Student: Which surface does the binder cover on this YheU family protein from Geomonas? Here are the sequences.

Target: MIRQLDETDDLEMVDVPYDRLNTETLRSVISEFVTRDWDEMGFYHYTLDEKTDQVMAQLKSGKAKLVFDPLTNSCNIIPVT

Starting antibody Fv: VH: QVQLVESGPGLVQPSQSLSITCTVSGFSLTSNGVHWVRQSPGKGLEWLGVINFLGIPDYNAAFISRLSITKDNSKSQVFFKMNSLQPNDTAVYYCDRSSKGIPAMDYWGQGTLVTVSA VL: DVLMTQSPLSLPVSLGDQASISCRSSQTILSSSGNTYLEWYLQKPGQSPKLLIYKVSNRFYGVPDRFSGSGSGTDFTLKISRVEAEDLGVYYCFQRNDSSATFGGGTKLEIK

Predicted starting complex, target first:
């Protein structure tokens, strides 16, 4: 990650409550995340839809949360600590 | 300084369950996956399963009916449980790290020998 | 299931020799991402396996450049340009695709 020494270096991830997205949008966001992280997510014996279902279950159980990264203009899913 | 240490029972009676704890240090379970591999004279190295940074597990199809991998991020521990052990499950069991940067088993524990009595 | 076949099973060498170890898969190793997840590990006596090469040809940190990985499809090779004493042990290939994860049977690199 290469960062400039300007004000964009201080941008933080923004929590996005998953339940404020309609189901179609939420599945699309999760599917894009799984596809982008295939090196970690694609090691498994599951289809993209099945993997999306697994991540959705983590969000609904509170074990993971959806965040927006303003530096990459994309959503990520991270574990709740 | 990355370290993984397996702690298991050593000896297991036939048809009983095996529980092994992998304690990790030098990295976080919230950003890394942990794999399980065993090594036996008859079958060599076998990949058993993984639990990823989100806490989602995946298993070798041959073991999925009797294997459960879970973790506690705050304790830096991963838990391996396998049911219905038989003598051919005798092996050295390893836990291993993977990460997004190096999507391979880059650091291995020392392994723990599990013997299933005949 | 993907079967990984290594050859030779035993490779006797003199120090300074070039060594070449083959790994063949029963089917093409290609994930949905278009990547080939093929890895090489070295296990020295009394030790755990150690990662040498990942994604066919990438050396892990600290692995000397005398180690090189290559291949595609079903045929993969690990080469050691000049064998040193610290290179002796058993070499394993490992693959994963979208449905399986499998080790080869091993190749023992030993002194003639």
């Amino acid at each position: 990650m290469i960062r400039q020494l300007d004000e964009t270096d201080d941008l933080e991830m923004v929590d996005v409550p998953y339940d404020r997205l309609n189901t179609e949008t939420l599945r699309s966001v999760i599917s894009e995340f799984v596809t982008r992280d295939w090196d970690e997510m694609g090691f498994y014996h599951y289809t993209l839809d099945e993997k999306t279902d697994q991540v959705m279950a983590q969000l609904k159980s509170g074990k993971a949360k959806l965040v927006f990264d303003p530096l990459t203009n994309s959503c990520n899913i991270i574990p709740v600590t | 300084q990355v370290q993984l240490v397996e702690s298991g029972p050593g000896l297991v009676q036939p048809s009983q369950s095996l529980s092994i704890t992998c304690t990790v240090s030098g990295f976080s379970l919230t950003s890394n996956g942990v794999h399980w591999v065993r090594q036996s004279p008859g079958k060599g190295l076998e990949w058993l399963g993984v639990i990823n940074f989100l806490g989602i597990p995946d298993y070798n199809a041959a073991f999925i009916s009797r294997l459960s991998i879970t973790k506690d991020n705050s304790k830096s521990q991963v838990f391996f449980k396998m049911n219905s052990l038989q003598p051919n499950d005798t092996a050295v069991y390893y836990c291993d790290r993977s990460s997004k940067g190096i999507p391979a088993m880059d650091y291995w524990g020392q392994g723990t020998l599990v013997t299933v009595s005949a | 299931d993907v079967l990984m076949t290594q050859s030779p099973l035993s490779l006797p060498v003199s120090l300074g020799d070039q060594a070449s170890i083959s790994c063949r898969s029963s089917q093409t190793i290609l994930s949905s991402s278009g990547n080939t997840y093929l890895e090489w590990y070295l296990q020295k006596p009394g030790q755990s396996p150690k990662l040498l090469i990942y994604k066919v040809s990438n050396r892990f940190y600290g692995v000397p450049d005398r180690f090189s990985g290559s291949g595609s499809g079903t045929d993969f090779t690990l080469k050691i340009s000049r064998v040193e004493a610290e290179d002796l042990g058993v070499y394993y290939c490992f693959q994963r695709n979208d449905s399986s994860a499998t080790f080869g049977g091993g190749t023992k690199l030993e002194i003639k």

Tutor: It covers an acidic helical stretch around Asp37 to Glu40, an aromatic loop from Phe43 to Tyr46, and a hydrophobic patch around Ile77 to Pro79. H: and L: mark the binder's heavy and light chains, each numbered sequentially; unprefixed residues are the target's. Every structure and effect on binding here is computed, not measured.

Student: The first round combines H:G33E, H:S99N and L:D98I. The heavy-chain residues graze Glu40, while L:Asp98 brushes Trp38 and the aromatic loop. True or false: predicted affinity rises.

Tutor: False; it falls, and the binder sits differently. H:Glu33 forms a salt bridge with Lys51 and H:Asn99 meets Tyr44, but L:Ile98 finds no stable partner. The new contacts apparently don't compensate for the rearrangement.

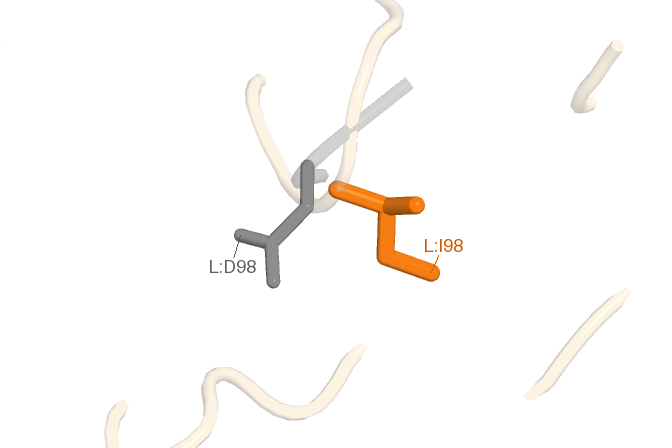
L:D98I, with the old binder overlaid on the new pose and no target residue near enough to draw; close-ups show old side chains gray, new ones orange and target residues blue. These views use one predicted model apiece and draw its polar contacts as dashes; the discussion ignores those that don't recur across predictions.

Student: Next come H:V50Y, H:L54Y, L:F94T and L:S100R. H:Val50 and L:Phe94 rest on Phe43, H:Leu54 lies against the hydrophobic patch, and L:Ser100 has no regular partner. Predicted gain, loss or no change?

Tutor: A large loss, with no reliable pose to inspect. Resizing several hydrophobic contacts at once may spoil the fit, but no single mutation can be blamed.

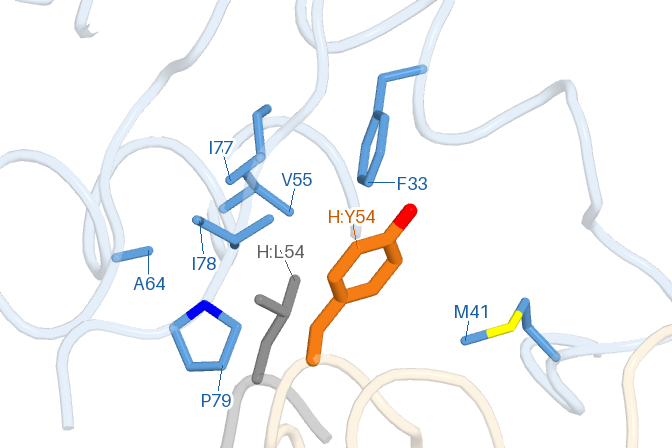
H:L54Y among Phe33, Met41, Val55 and Ile77 to Pro79.

Student: L:Ser31 in CDR-L1 only skims Trp38. Is L:S31D predicted to bind more tightly?

Tutor: No, about equally. The aspartate hydrogen-bonds to Trp38, while H:Asp58 loses its bond to the His45 backbone, perhaps an even trade. The starting sequence remains the working design.

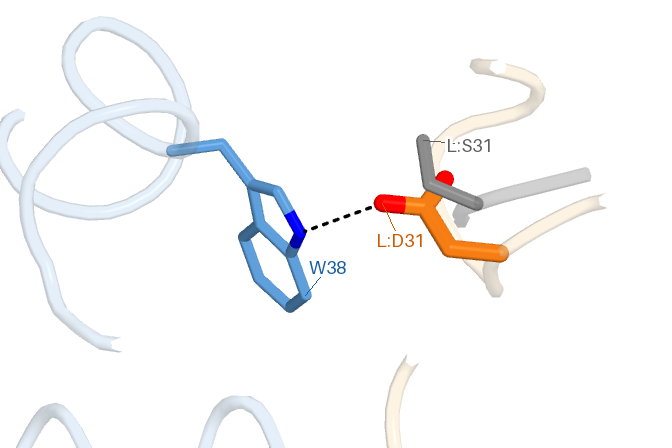
L:S31D beside Trp38.

Student: Neighboring L:Ser32 also hardly reaches Trp38. Is L:S32I expected to at least match the working design?

Tutor: Yes, and it surpasses it, so we keep it. Isoleucine packs against Trp38, and L:Asp98 gains a hydrogen bond there. A larger nonpolar side chain probably covers the indole ring better.

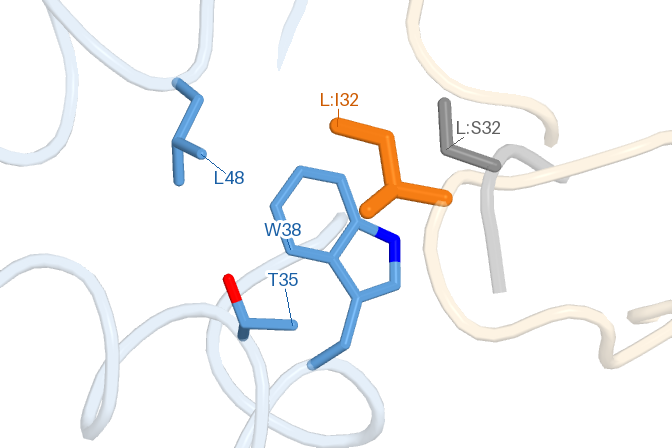
L:S32I with Thr35, Trp38 and Leu48.

Student: Now H:F53Y, H:K100R and L:Y37H. H:Phe53 touches Phe33, Glu40, Met41 and Pro79; H:Lys100 pairs with Asp37; L:Tyr37 contacts Trp38 and hydrogen-bonds to Asp39. True or false: modelled affinity increases.

Tutor: True, and all three join the working design. H:Tyr53 adds a hydrogen bond to Asp37, H:Arg100 keeps the salt bridge, and L:His37 still bonds to Asp39. H:Asn52 also gains a bond to the Met41 backbone. Richer hydrogen bonding along the acidic stretch may explain it, though the credit can't be divided.

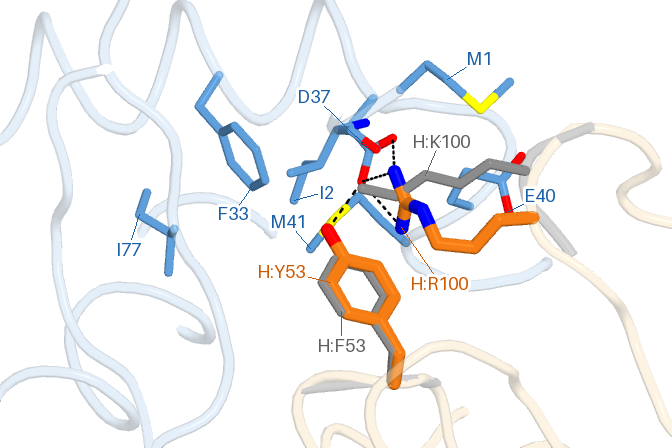
H:F53Y and H:K100R near Ile2, Asp37, Glu40 and Met41.

Student: That H:Tyr53, in CDR-H2, also leans on Ile2, Met41 and Pro79. Does H:Y53T bring a predicted gain, loss or no change?

Tutor: A large loss. Threonine scarcely reaches Pro79, the Asp37 bond disappears, and the binder shifts. It has a hydroxyl too, but presumably lacks the ring's reach and packing surface.

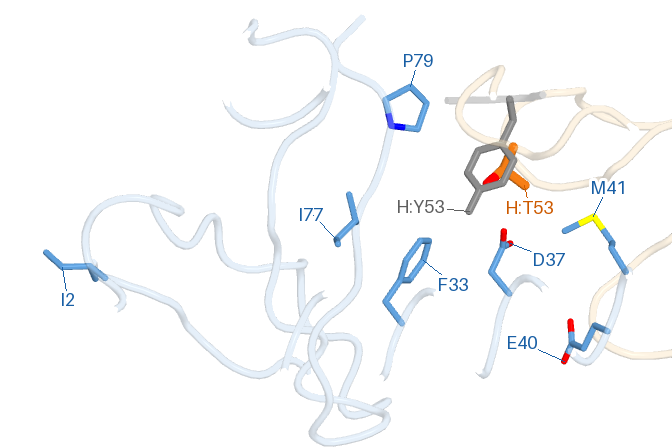
H:Y53T amid Asp37, Met41 and Pro79.

Student: Consider H:S99K, L:S31D, L:S33N and L:R96K. H:Ser99 grazes Glu40. Hydrogen bonds link L:Ser31 to Trp38, L:Ser33 to Asp39, and L:Arg96 to the Asp39 backbone. Is tighter binding predicted?

Tutor: Yes, and all four are carried forward. L:Lys96 lies against Tyr44, L:Asn33 bonds to the Thr35 backbone, and L:Lys55 forms a salt bridge with Asp39. L:Asp31 packs against Trp38, though near Asp39's like charge, and H:Lys99 still only grazes Glu40. L:S31D alone was neutral earlier, so the benefit may come from the others or the combination.

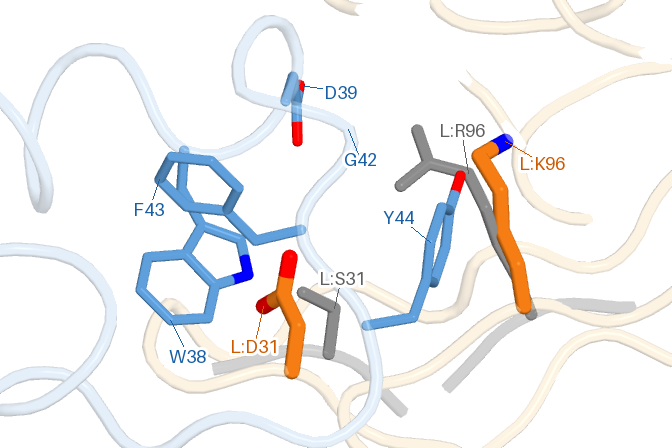
L:R96K and L:S31D with Trp38, Asp39 and Tyr44.

Student: H:Tyr53 now bonds to Asp37 and rests on Glu40 and Pro79. Does H:Y53K at least equal the working design in the predictions?

Tutor: No, it falls far short. Lysine makes a salt bridge with Asp37 but gives up the packing. Together with threonine, this suggests the aromatic ring matters more than a polar tip alone.

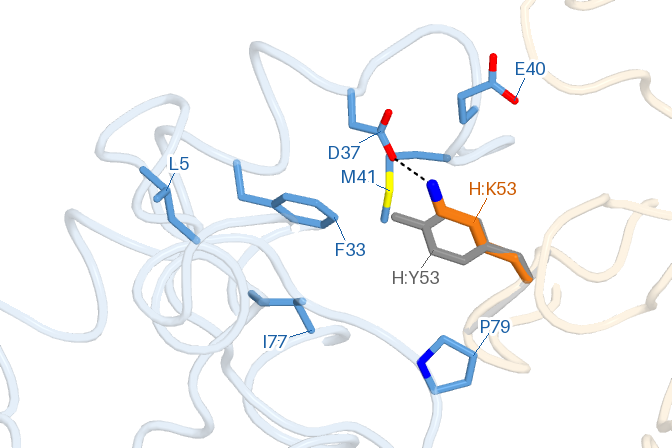
H:Y53K near Asp37, Glu40 and Pro79.

Student: Take H:R100Y, L:K96L and L:D98S. H:Arg100 pairs with Asp37, L:Lys96 contacts Tyr44, and L:Asp98 touches Trp38 while bonding backbone to backbone with His45 and Tyr46. True or false: predicted affinity improves.

Tutor: False; it drops. H:Tyr100 offers Asp37 a neutral hydrogen bond, L:Leu96 keeps Tyr44, and L:Ser98 retains only the His45 link. Losing positive charge against an acidic surface could contribute, as could the lost L:Asp98 contacts.

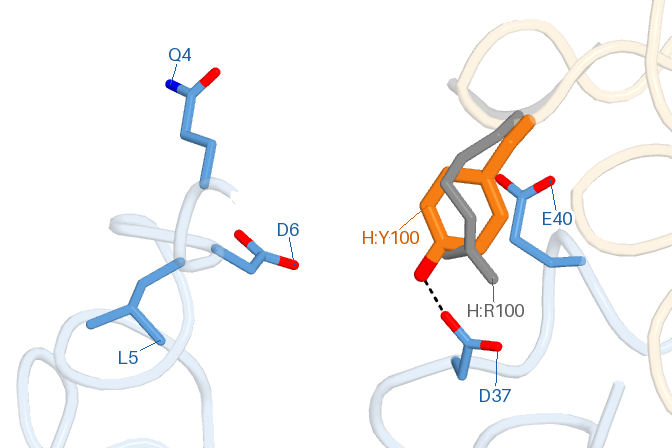
H:R100Y beside Asp37 and Glu40.

Student: L:Ser99 in CDR-L3 bonds to His45 through its own backbone. What is predicted for L:S99Y: gain, loss or no change?

Tutor: No real change, so serine stays. Tyrosine merely brushes Tyr44 and His45, and the bond is gone, suggesting it contributes little.

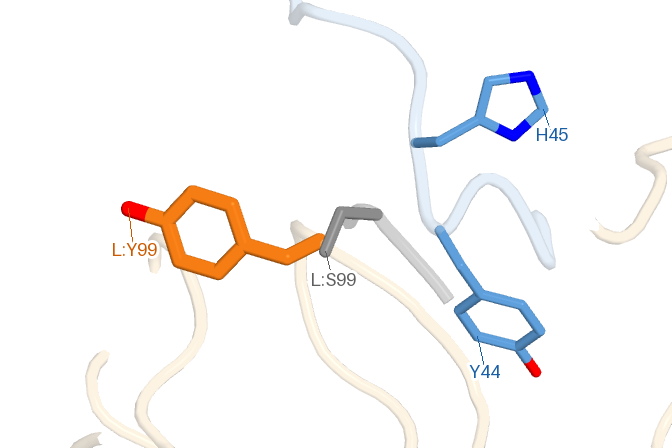
L:S99Y with Tyr44 and His45.

Student: H:Leu54 nestles against Ile77, Ile78 and Pro79, its backbone bonded to Gln58. Is H:L54F expected to bind more tightly?

Tutor: No, more weakly. The ring also reaches Phe33, Met41 and Ala64, but the Gln58 bond goes and H:Ile56 leaves Val55. Extra bulk may push the loop out of place.

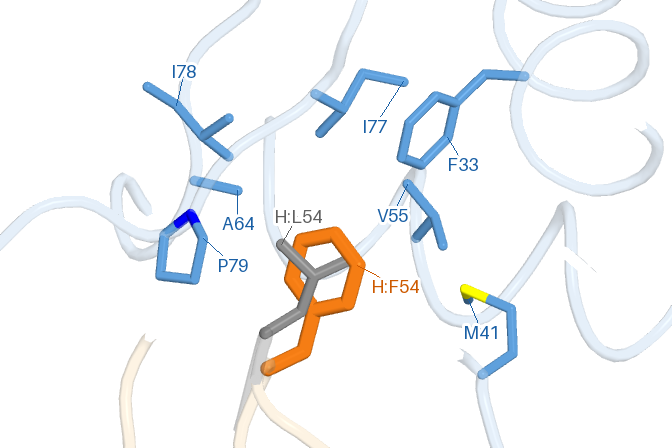
H:L54F among Phe33, Met41, Ala64 and Ile77 to Pro79.

Student: What about H:N52D, H:Y53K, H:D58G and L:S99T? H:Asn52 bonds to the Met41 backbone, H:Tyr53 to Asp37, H:Asp58 to the Tyr44 backbone, and L:Ser99 to His45. Does the predicted binding hold up to the working design's?

Tutor: No, it is weaker. H:Asp52 and H:Lys53 form salt bridges with Lys51 and Asp37, while H:Gly58 and L:Thr99 hardly touch the aromatic loop. H:Y53K is a likely culprit, given its result alone, although this combination loses less.

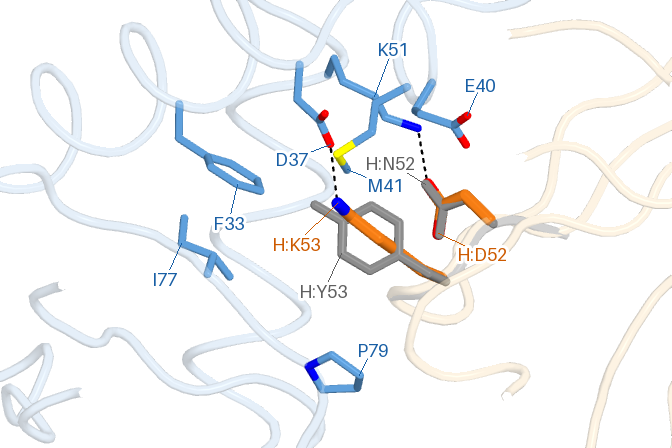
H:Y53K and H:N52D with Asp37, Met41 and Lys51.

Student: Then H:K99L, L:N33D and L:N35M. H:Lys99 skims Glu40, L:Asn33 bonds to the Thr35 backbone, and L:Asn35 skims Asp39. True or false: computed affinity goes up.

Tutor: False; it goes down sharply. L:Asp33 loses the bond and sits near Asp39, H:Leu99 barely meets Glu40, and L:Met35 has no lasting contact. Adding negative charge while removing positive charge plausibly hurts on this acidic face.

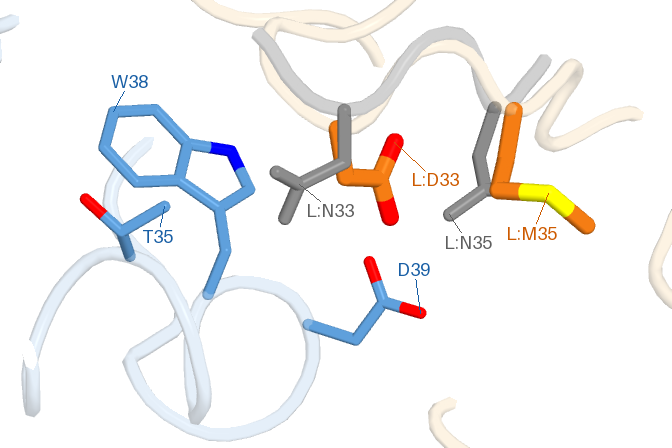
L:N33D and L:N35M near Thr35, Trp38 and Asp39.

Student: H:Asn52 packs against Met41 as well as bonding to its backbone. Predicted gain, loss or no change from H:N52Q?

Tutor: A loss. Glutamine keeps the packing but not the bond, probably because the extra methylene misplaces its amide.

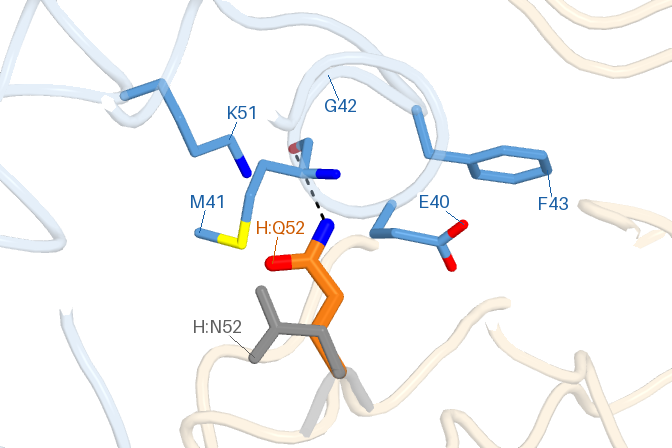
H:N52Q beside Glu40 to Phe43.

Student: Back at H:Leu54, with its Gln58 bond and Ile77 to Pro79 packing, is H:L54I predicted to bind more tightly?

Tutor: No, binding weakens. Isoleucine touches Phe33, Met41 and Gln58, losing both the bond and that packing. Since phenylalanine also does worse, shape seems to matter beyond hydrophobicity.

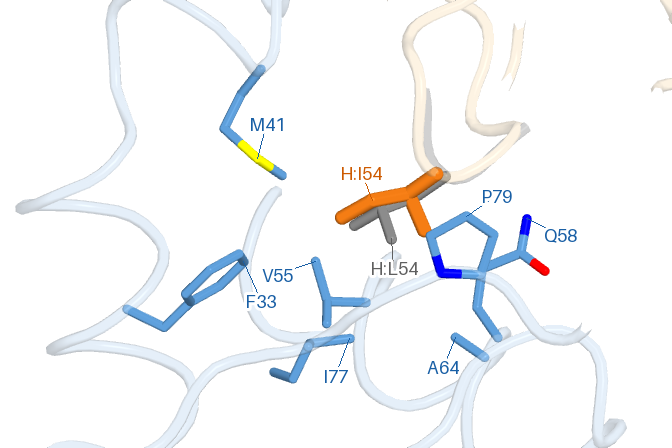
H:L54I with Phe33, Met41, Gln58 and Ile77.

Student: Which design comes out best?

Tutor: The working design from round seven, carrying H:F53Y, H:S99K, H:K100R, L:S31D, L:S32I, L:S33N, L:Y37H and L:R96K. It is predicted to bind far better than the start, with a confidently modelled interface.

Its sequence: VH: QVQLVESGPGLVQPSQSLSITCTVSGFSLTSNGVHWVRQSPGKGLEWLGVINYLGIPDYNAAFISRLSITKDNSKSQVFFKMNSLQPNDTAVYYCDRSKRGIPAMDYWGQGTLVTVSA VL: DVLMTQSPLSLPVSLGDQASISCRSSQTILDINGNTHLEWYLQKPGQSPKLLIYKVSNRFYGVPDRFSGSGSGTDFTLKISRVEAEDLGVYYCFQKNDSSATFGGGTKLEIK

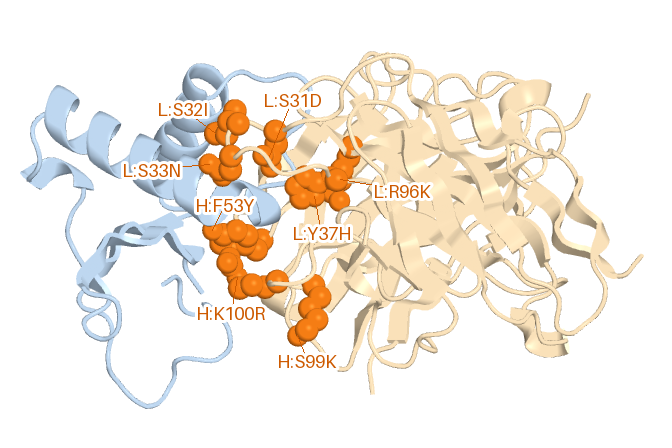
The final complex, with the target pale blue, the binder pale orange and side chains that differ from the start as orange spheres.

Student: So what does this target want from a binder?

Tutor: The predictions favor an aromatic H:Tyr53 spanning Asp37 and Pro79, leucine's shape at H:54 on the hydrophobic patch, a short amide at H:52 for the Met41 backbone, and nonpolar L:Ile32 on Trp38. Less certainly, since they were changed only in groups, they favor a positive H:Arg100 at Asp37, hydrogen-bond donors at L:33 and L:37, and L:Asp98 alongside the aromatic loop. They discourage trading the H:53 ring for a small or charged side chain, reshaping H:54, lengthening H:52 and, probably, putting an acid at L:33 near Asp39.